The target was a BAH domain-containing protein from Hyphomicrobiales.

Target sequence: MKKATLLIPSGSSQHLFVILTNPCDGNQCCVASFSSVKDGGKHDTTCLVAAGEHPSISKDSFIEYRMADVLPCDRITQFVTKWYYTPKPDVSEKLFERIRAGIEASDFTPRRVQMYFAANHHR

Starting nanobody, numbered sequentially: QVKLEESGGGLVQAGGSLRLSCAASGRISSIDSNGWFRQTPGKERELVAAIYIEAGATHYADSVKGRFTISRDNAKSTVYLQMNSLKPEDTAVYYCAAKLDDDINAYWGPGTQVTVSS

The two are predicted to dock like this:
């Protein structure tokens, strides 16, 4: 389950998410999203993702750690089964480790997510 | 725009087999996933099988695992559902669906009736 990516609907668009941990005993996983770099805009620079570093990333992007979250794993599976979420290719091991490192390094990661990740990242 | 058209539905005896086809036309190069859904009167449409083109993966509802197979002919942009060991509870209208990589909405075919008699 970890390293898997999904397109998840948000408003009128979809956002690419990556699963950062395997399910814990409480049936939860840590997730983070990709966002495109905007000209002239400010963004979290903790983990930058170049266009093409993942098949579904066509523009220079960053990880939006302020939106990192802990979700029920069964809900993720159910929404794939209902065709709400769209599976995309796994991230490479190299990219995966960079993304995970940013959970602790970014000033924007919610404290709740940092604490969850510290307890569950070995999964 | 994507236009979908199912074929291959009909009446079949329990234990029999049927193959559904779904031809796509229009902006077919943007299709990222295909699904087969089914619906019985009074129930919500349920996903039966999906194929995710970029991910290179398939998914099946538990009720059809081992009996149904989704496949895709890349050259024809045609999706198939091979249905084996059919049961009366498989009776439904079957819909082909497609999602594009840049659209939150799905495109649907008109549906084809599958009836499995006991």
């Amino acid at each position: 389950m970890k390293k898997a990516t999904l397109l998840i609907p948000s408003g009128s668009s979809q956002h690419l998410f990556v699963i950062l941990t395997n399910p814990c005993d409480g049936n939860q996983c840590c997730v983070a999203s990709f966002s495109s770099v905007k000209d002239g805009g400010k963004h979290d620079t903790t983990c930058l993702v170049a266009a093409g570093e993942h098949p579904s990333i066509s523009k220079d992007s960053f990880i939006e750690y302020r939106m990192a979250d802990v979700l029920p794993c069964d809900r993720i599976t159910q929404f794939v089964t209902k065709w709400y979420y769209t599976p995309k290719p796994d991230v490479s091991e190299k990219l995966f480790e960079r993304i995970r490192a940013g959970i602790e390094a970014s000033d924007f990661t919610p404290r709740r997510v940092q604490m969850y990740f510290a307890a569950n990242h070995h999964r | 725009q994507v236009k979908l058209e199912e074929s291959g539905g009909g009446l079949v005896q329990a234990g029999g087999s049927l193959r559904l086809s779904c031809a796509a036309s229009g902006r077919i190069s943007s299709i990222d996933s295909n699904g087969w859904f089914r619906q019985t009167p009074g129930k919500e449409r349920e996903l039966v099988a999906a194929i995710y083109i970029e991910a290179g993966a398939t998914h099946y509802a538990d009720s059809v695992k081992g009996r149904f197979t989704i496949s895709r002919d890349n050259a024809k942009s045609t999706v198939y559902l091979q249905m084996n060991s059919l049961k009366p509870e498989d009776t439904a209208v079957y819909y082909c669906a497609a999602k594009l990589d840049d659209d939150i909405n799905a495109y649907w075919g008109p549906g084809t009736q599958v009836t499995v008699s006991s």

All structures and effects described here were computed predictions, untested by experiment.

The first mutant was E54L+A55M, in the binder's CDR2. E54 had lain against target P55 and P89, hydrogen-bonded to S56 and formed a salt bridge with K88, which binder A55 also touched. Predicted affinity was far lower, so the starting design remained the template, the design to build on. No reliable binding mode emerged, but two sizeable hydrophobic side chains may have suited this partly charged patch poorly.

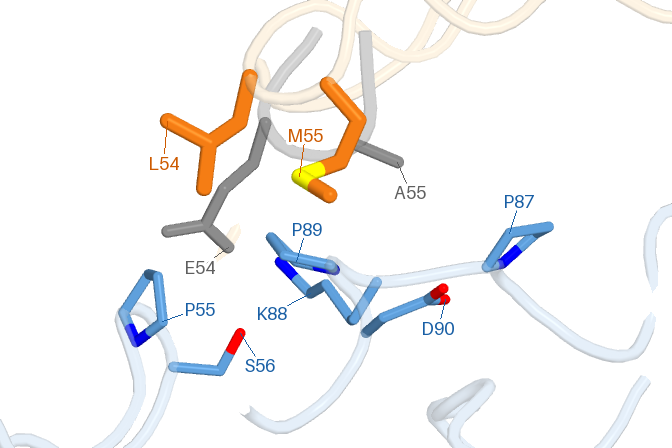
E54L+A55M overlaid on the template's pose near target S56, K88 and P89, with old side chains gray, new ones orange and target residues blue. The close-ups each come from a single predicted structure, whose polar contacts are dashed; some don't hold up in repeat predictions, and the text doesn't count them.

In I28V+E54R, a CDR1 residue with no stable target contact was shortened, and the glutamate paired with target K88 had its charge reversed. The mutant scored above the template and replaced it. V28 made no stable contact either, and R54 only grazed target P89. Binder S33 and Y52 gained interactions with target W83, and binder A55 with target P87, while a few other contacts lapsed. This rearrangement may have offset the lost salt bridge, though neither substitution could be credited alone.

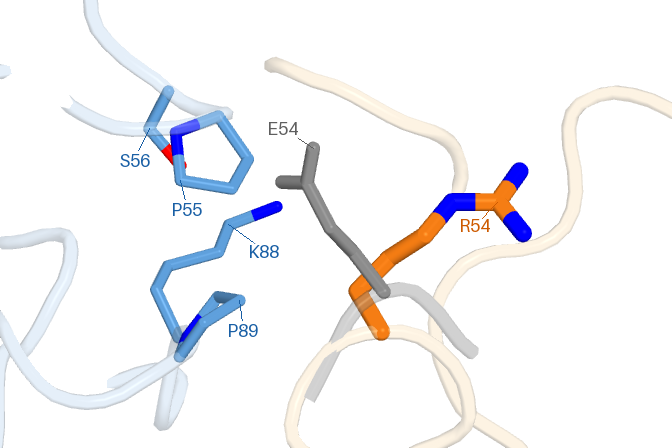
E54R beside target P55, S56, K88 and P89.

K99N+D102E changed CDR3. Binder K99 had contacted target W83 and T86, hydrogen-bonding to T86 and the W83 backbone, while binder D102 had bonded through its backbone to target Q14. The pair ranked far worse and was dropped. It could not be placed confidently on the target, perhaps because asparagine was too short to reach lysine's partners.

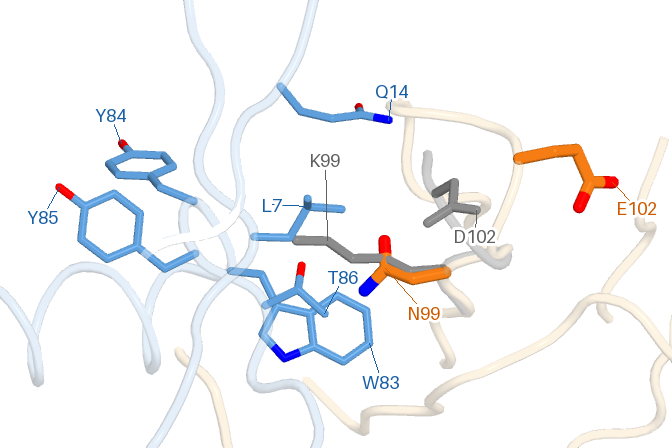
K99N+D102E overlaid on the template's pose near target Q14, W83 and T86.

Next came G35L+A55V. In CDR1, G35 had just brushed target W83, and in CDR2, A55 had rested on target P87 and K88. The predicted effect was strongly negative. With no dependable complex to inspect, crowding was only a plausible explanation: both substitutions put branched side chains where small residues had sat close to the target.

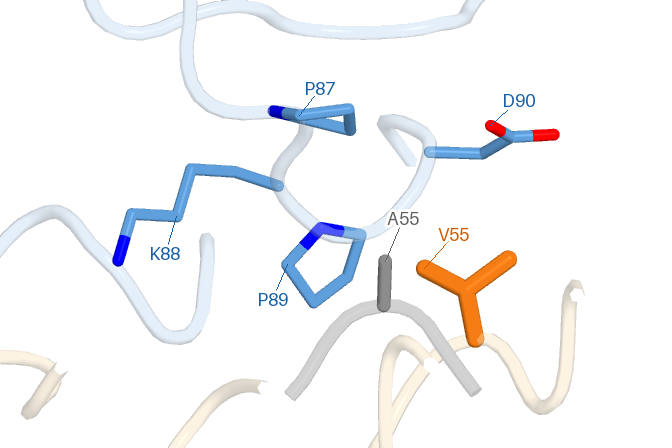
A55V beside target P87, K88, P89 and D90.

A57K+D103E altered a CDR2 alanine without a lasting contact and a CDR3 aspartate that skimmed target L7 and Q14. Predicted affinity was higher, and both substitutions joined the template. K57 formed a salt bridge with target D90, whereas E103 hardly met target Q14. The new charge pair was therefore the likelier contributor, giving an idle position a partner.

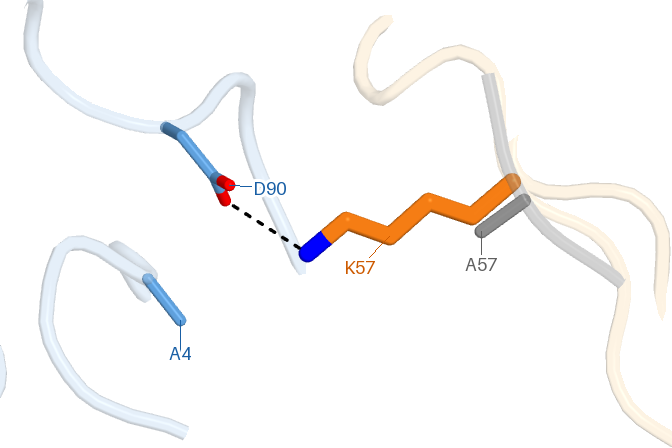
A57K beside target A4 and D90.

S33L+K99R enlarged two binder residues that lay against target W83, the lysine also bonding to that residue's backbone and to target T86. This mutant was predicted to bind far more weakly. Both new residues still touched W83, and R99 kept the hydrogen bonds. However, binder Y52 lost its bond to W83, and binder I104 left target Q14. The extra bulk may have preserved local contacts at the expense of others.

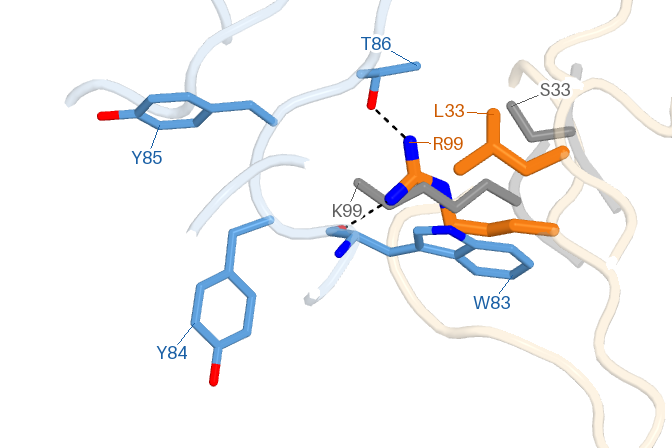
S33L+K99R beside target W83, Y84, Y85 and T86.

D32E+A50P lengthened the CDR1 aspartate paired with target K88 and replaced a CDR2 alanine that lightly touched target W83. It scored far below the template. E32 kept the salt bridge and added contact with target T86, and P50 pressed against W83. Among other shifts, binder Y52 switched its hydrogen bond from W83 to the backbone of target V80, and binder E44 lost a salt bridge with target K82. Proline may have strained the backbone, or the longer acid may have displaced the binder.

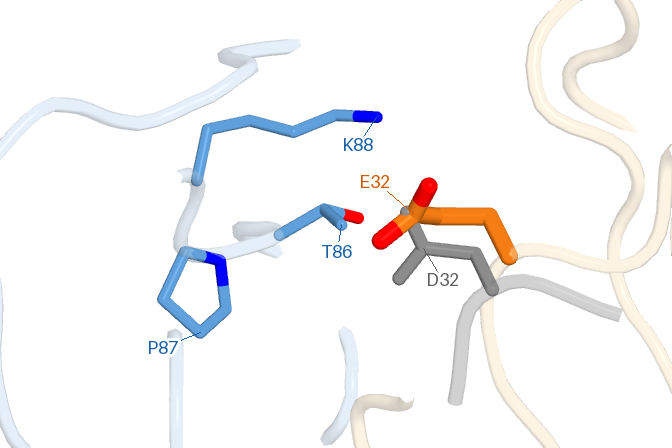
D32E beside target T86, P87 and K88.

E103L+I104L placed two leucines in CDR3, where E103 had grazed target Q14 and I104 had sat firmly against it. The mutant ranked worse. L103 reached target L7 and T86, but L104 only skimmed target S12 and Q14. Binder S33 and E44 also lost their respective interactions with target W83 and K82. The added hydrophobic contact apparently did not repay these losses.

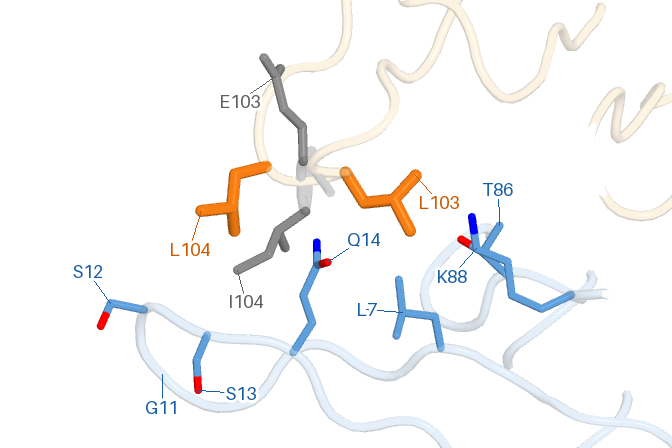
E103L+I104L beside target L7, S12, Q14 and T86.

A55G+I104V removed one carbon each from A55, which had touched target P87 and K88, and I104, which had touched target Q14. Predicted affinity was much lower, and the binding mode became uncertain. Trimming two separate contacts may have cost too much, and glycine may also have loosened CDR2.

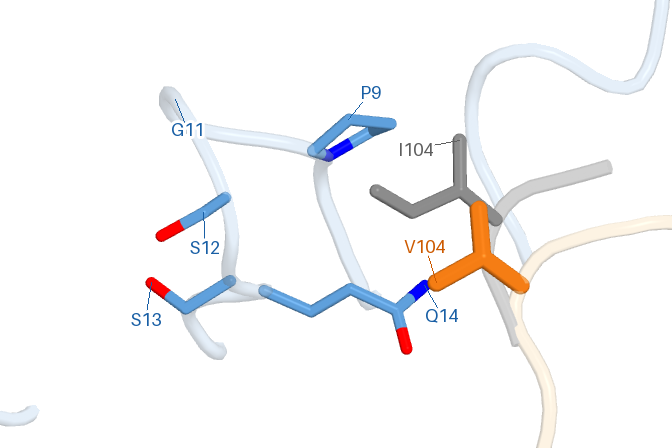
I104V beside target P9, S12, S13 and Q14.

S33G+Y52L changed two binder residues that leaned on target W83; Y52 had also hydrogen-bonded to it and lain against target P87. The result ranked far worse than the template, with no convincing placement on the target. Leucine offered neither tyrosine's flat ring nor its hydroxyl, and glycine had no side chain, so the site that held W83 probably deteriorated.

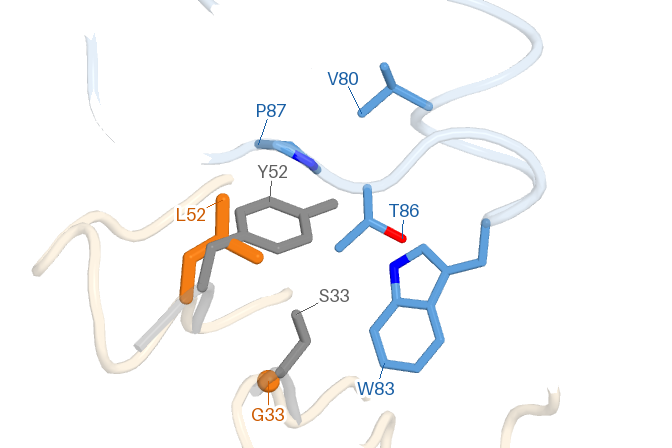
S33G+Y52L overlaid on the template's pose near target V80, W83, T86 and P87.

S29F+R54E replaced a CDR1 serine lacking any steady contact and returned glutamate to position 54, where arginine had only brushed target K88 and P89. The mutant was predicted to bind more tightly and became the template. E54 regained its hydrogen bond to target S56, its salt bridge with K88 and its contact with P89, while F29 found no stable partner. The restored contacts were a plausible cause. Yet the opposite swap had also accompanied a gain, so the accompanying substitutions or the changed background, now including binder K57, probably mattered.

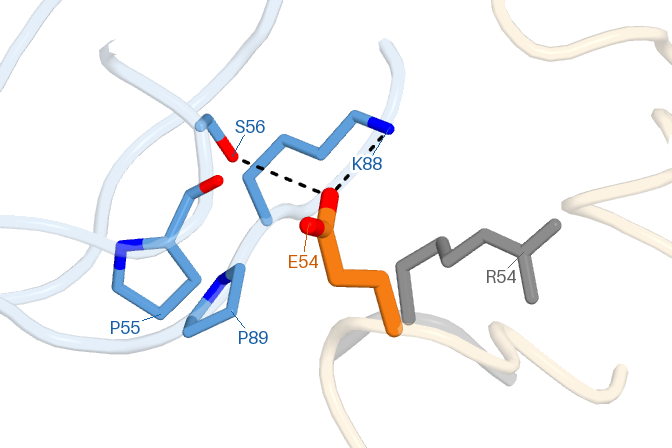
R54E beside target P55, S56, K88 and P89.

D32I+K57I put isoleucine at two binder positions that had formed salt bridges, D32 with target K88 and K57 with target D90. The predicted effect was large and negative. I32 and I57 settled against target T86 and P87, respectively, but both bridges disappeared, as did the bond from binder E54 to target S56. Nonpolar contact seemed a poor replacement for matched charges.

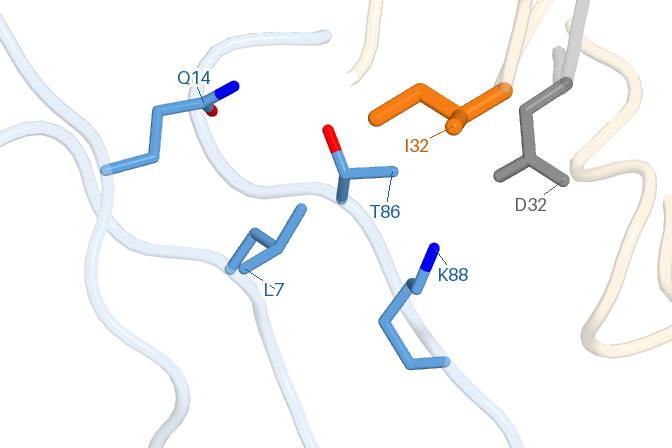
D32I beside target L7, Q14, T86 and K88.

D32S+Y52F removed a charge facing target K88 and the hydroxyl of the tyrosine that had bonded to target W83 and touched P87. It scored below the template. S32 scarcely reached target T86 and K88, while F52 contacted target V80, W83, T86 and P87. Binder E54 lost its bond to target S56, and binder K57 its bridge to target D90. Broader packing apparently failed to make up for the missing polar interactions.

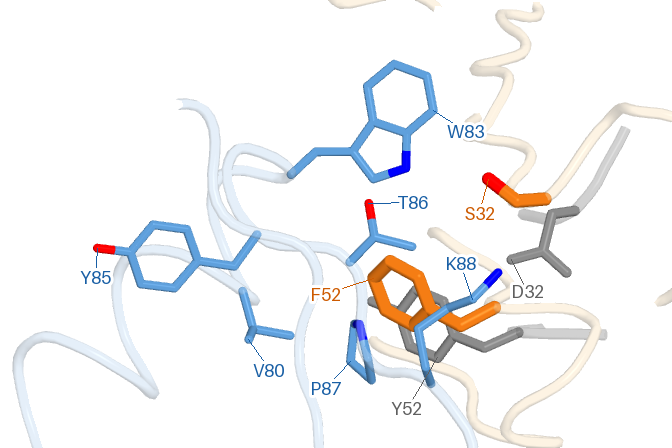
D32S+Y52F beside target V80, W83, T86, P87 and K88.

S33G+G35A redistributed bulk within CDR1, where S33 had rested on target W83 and G35 had only grazed it. Predicted affinity was lower. The roles reversed, with A35 against the tryptophan and G33 hardly touching it, and binder Y52 gained contact with it too. These contacts did not clearly explain the decline.

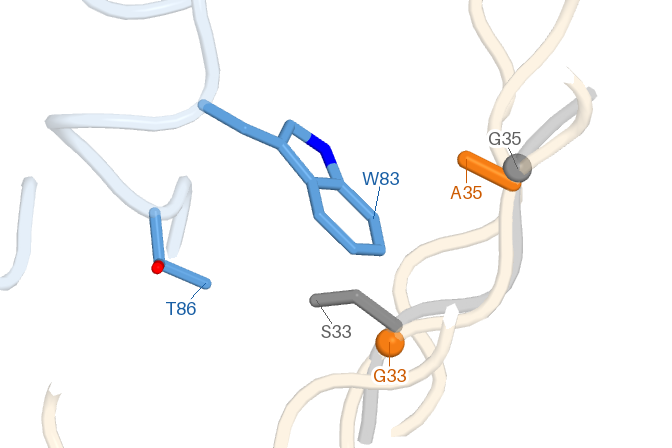
S33G+G35A beside target W83 and T86.

A97Y+K99F introduced two aromatic rings into CDR3. Both original residues had lain against target W83, and K99 had hydrogen-bonded to its backbone and to target T86. The mutant ranked far worse and gave no trustworthy complex. Phenylalanine could not supply those bonds, and tyrosine probably needed more room than alanine had occupied.

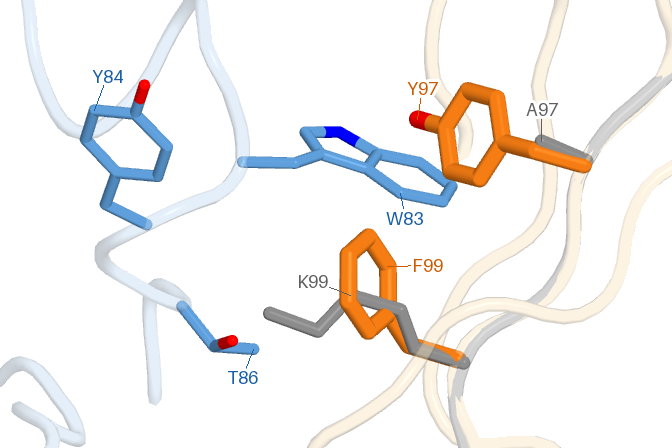
A97Y+K99F overlaid on the template's pose near target W83, Y84 and T86.

The best design overall was thus the template left by S29F+R54E. It carried I28V+S29F+A57K+D103E, with position 54 back at its original glutamate. Its predicted affinity was far higher than that of the starting nanobody, and its interface was modelled with confidence.

Final sequence: QVKLEESGGGLVQAGGSLRLSCAASGRVFSIDSNGWFRQTPGKERELVAAIYIEAGKTHYADSVKGRFTISRDNAKSTVYLQMNSLKPEDTAVYYCAAKLDDEINAYWGPGTQVTVSS

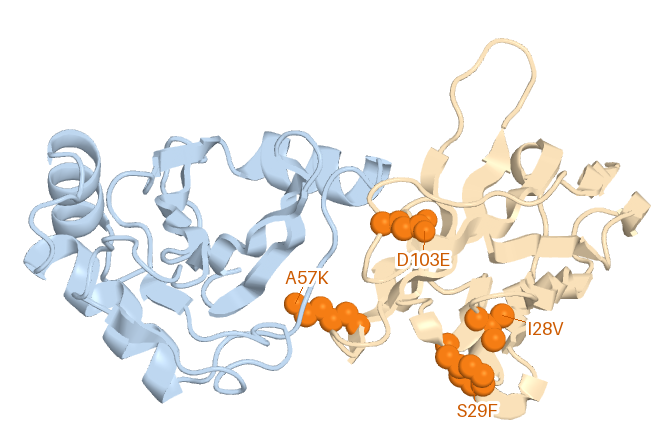
The final complex, with the target pale blue, the binder pale orange and side chains that differ from the start as orange spheres.

The predictions favored a binder that closely surrounded target W83, using framework F37 and L47 together with S33, Y52, A97, K99 and A106. Within this site they favored tyrosine at 52 and lysine at 99, both able to hydrogen-bond, along with serine at 33, glycine at 35 and alanine at 50 and 97. Along the neighboring target loop they favored complementary charges: aspartate at binder position 32 and, less certainly, glutamate at 54 for target K88, and lysine at 57 for target D90. Binder A55 offered a small surface to target K88 and P89, and binder I104 a branched hydrophobic one to target P9 and S12 to Q14.

The predictions disfavored adding bulk around target W83, trading salt bridges or hydrogen bonds for nonpolar contact, and trimming binder positions 55 and 104 together. Because substitutions always came in pairs, these preferences were firmer for the combinations than for any single position.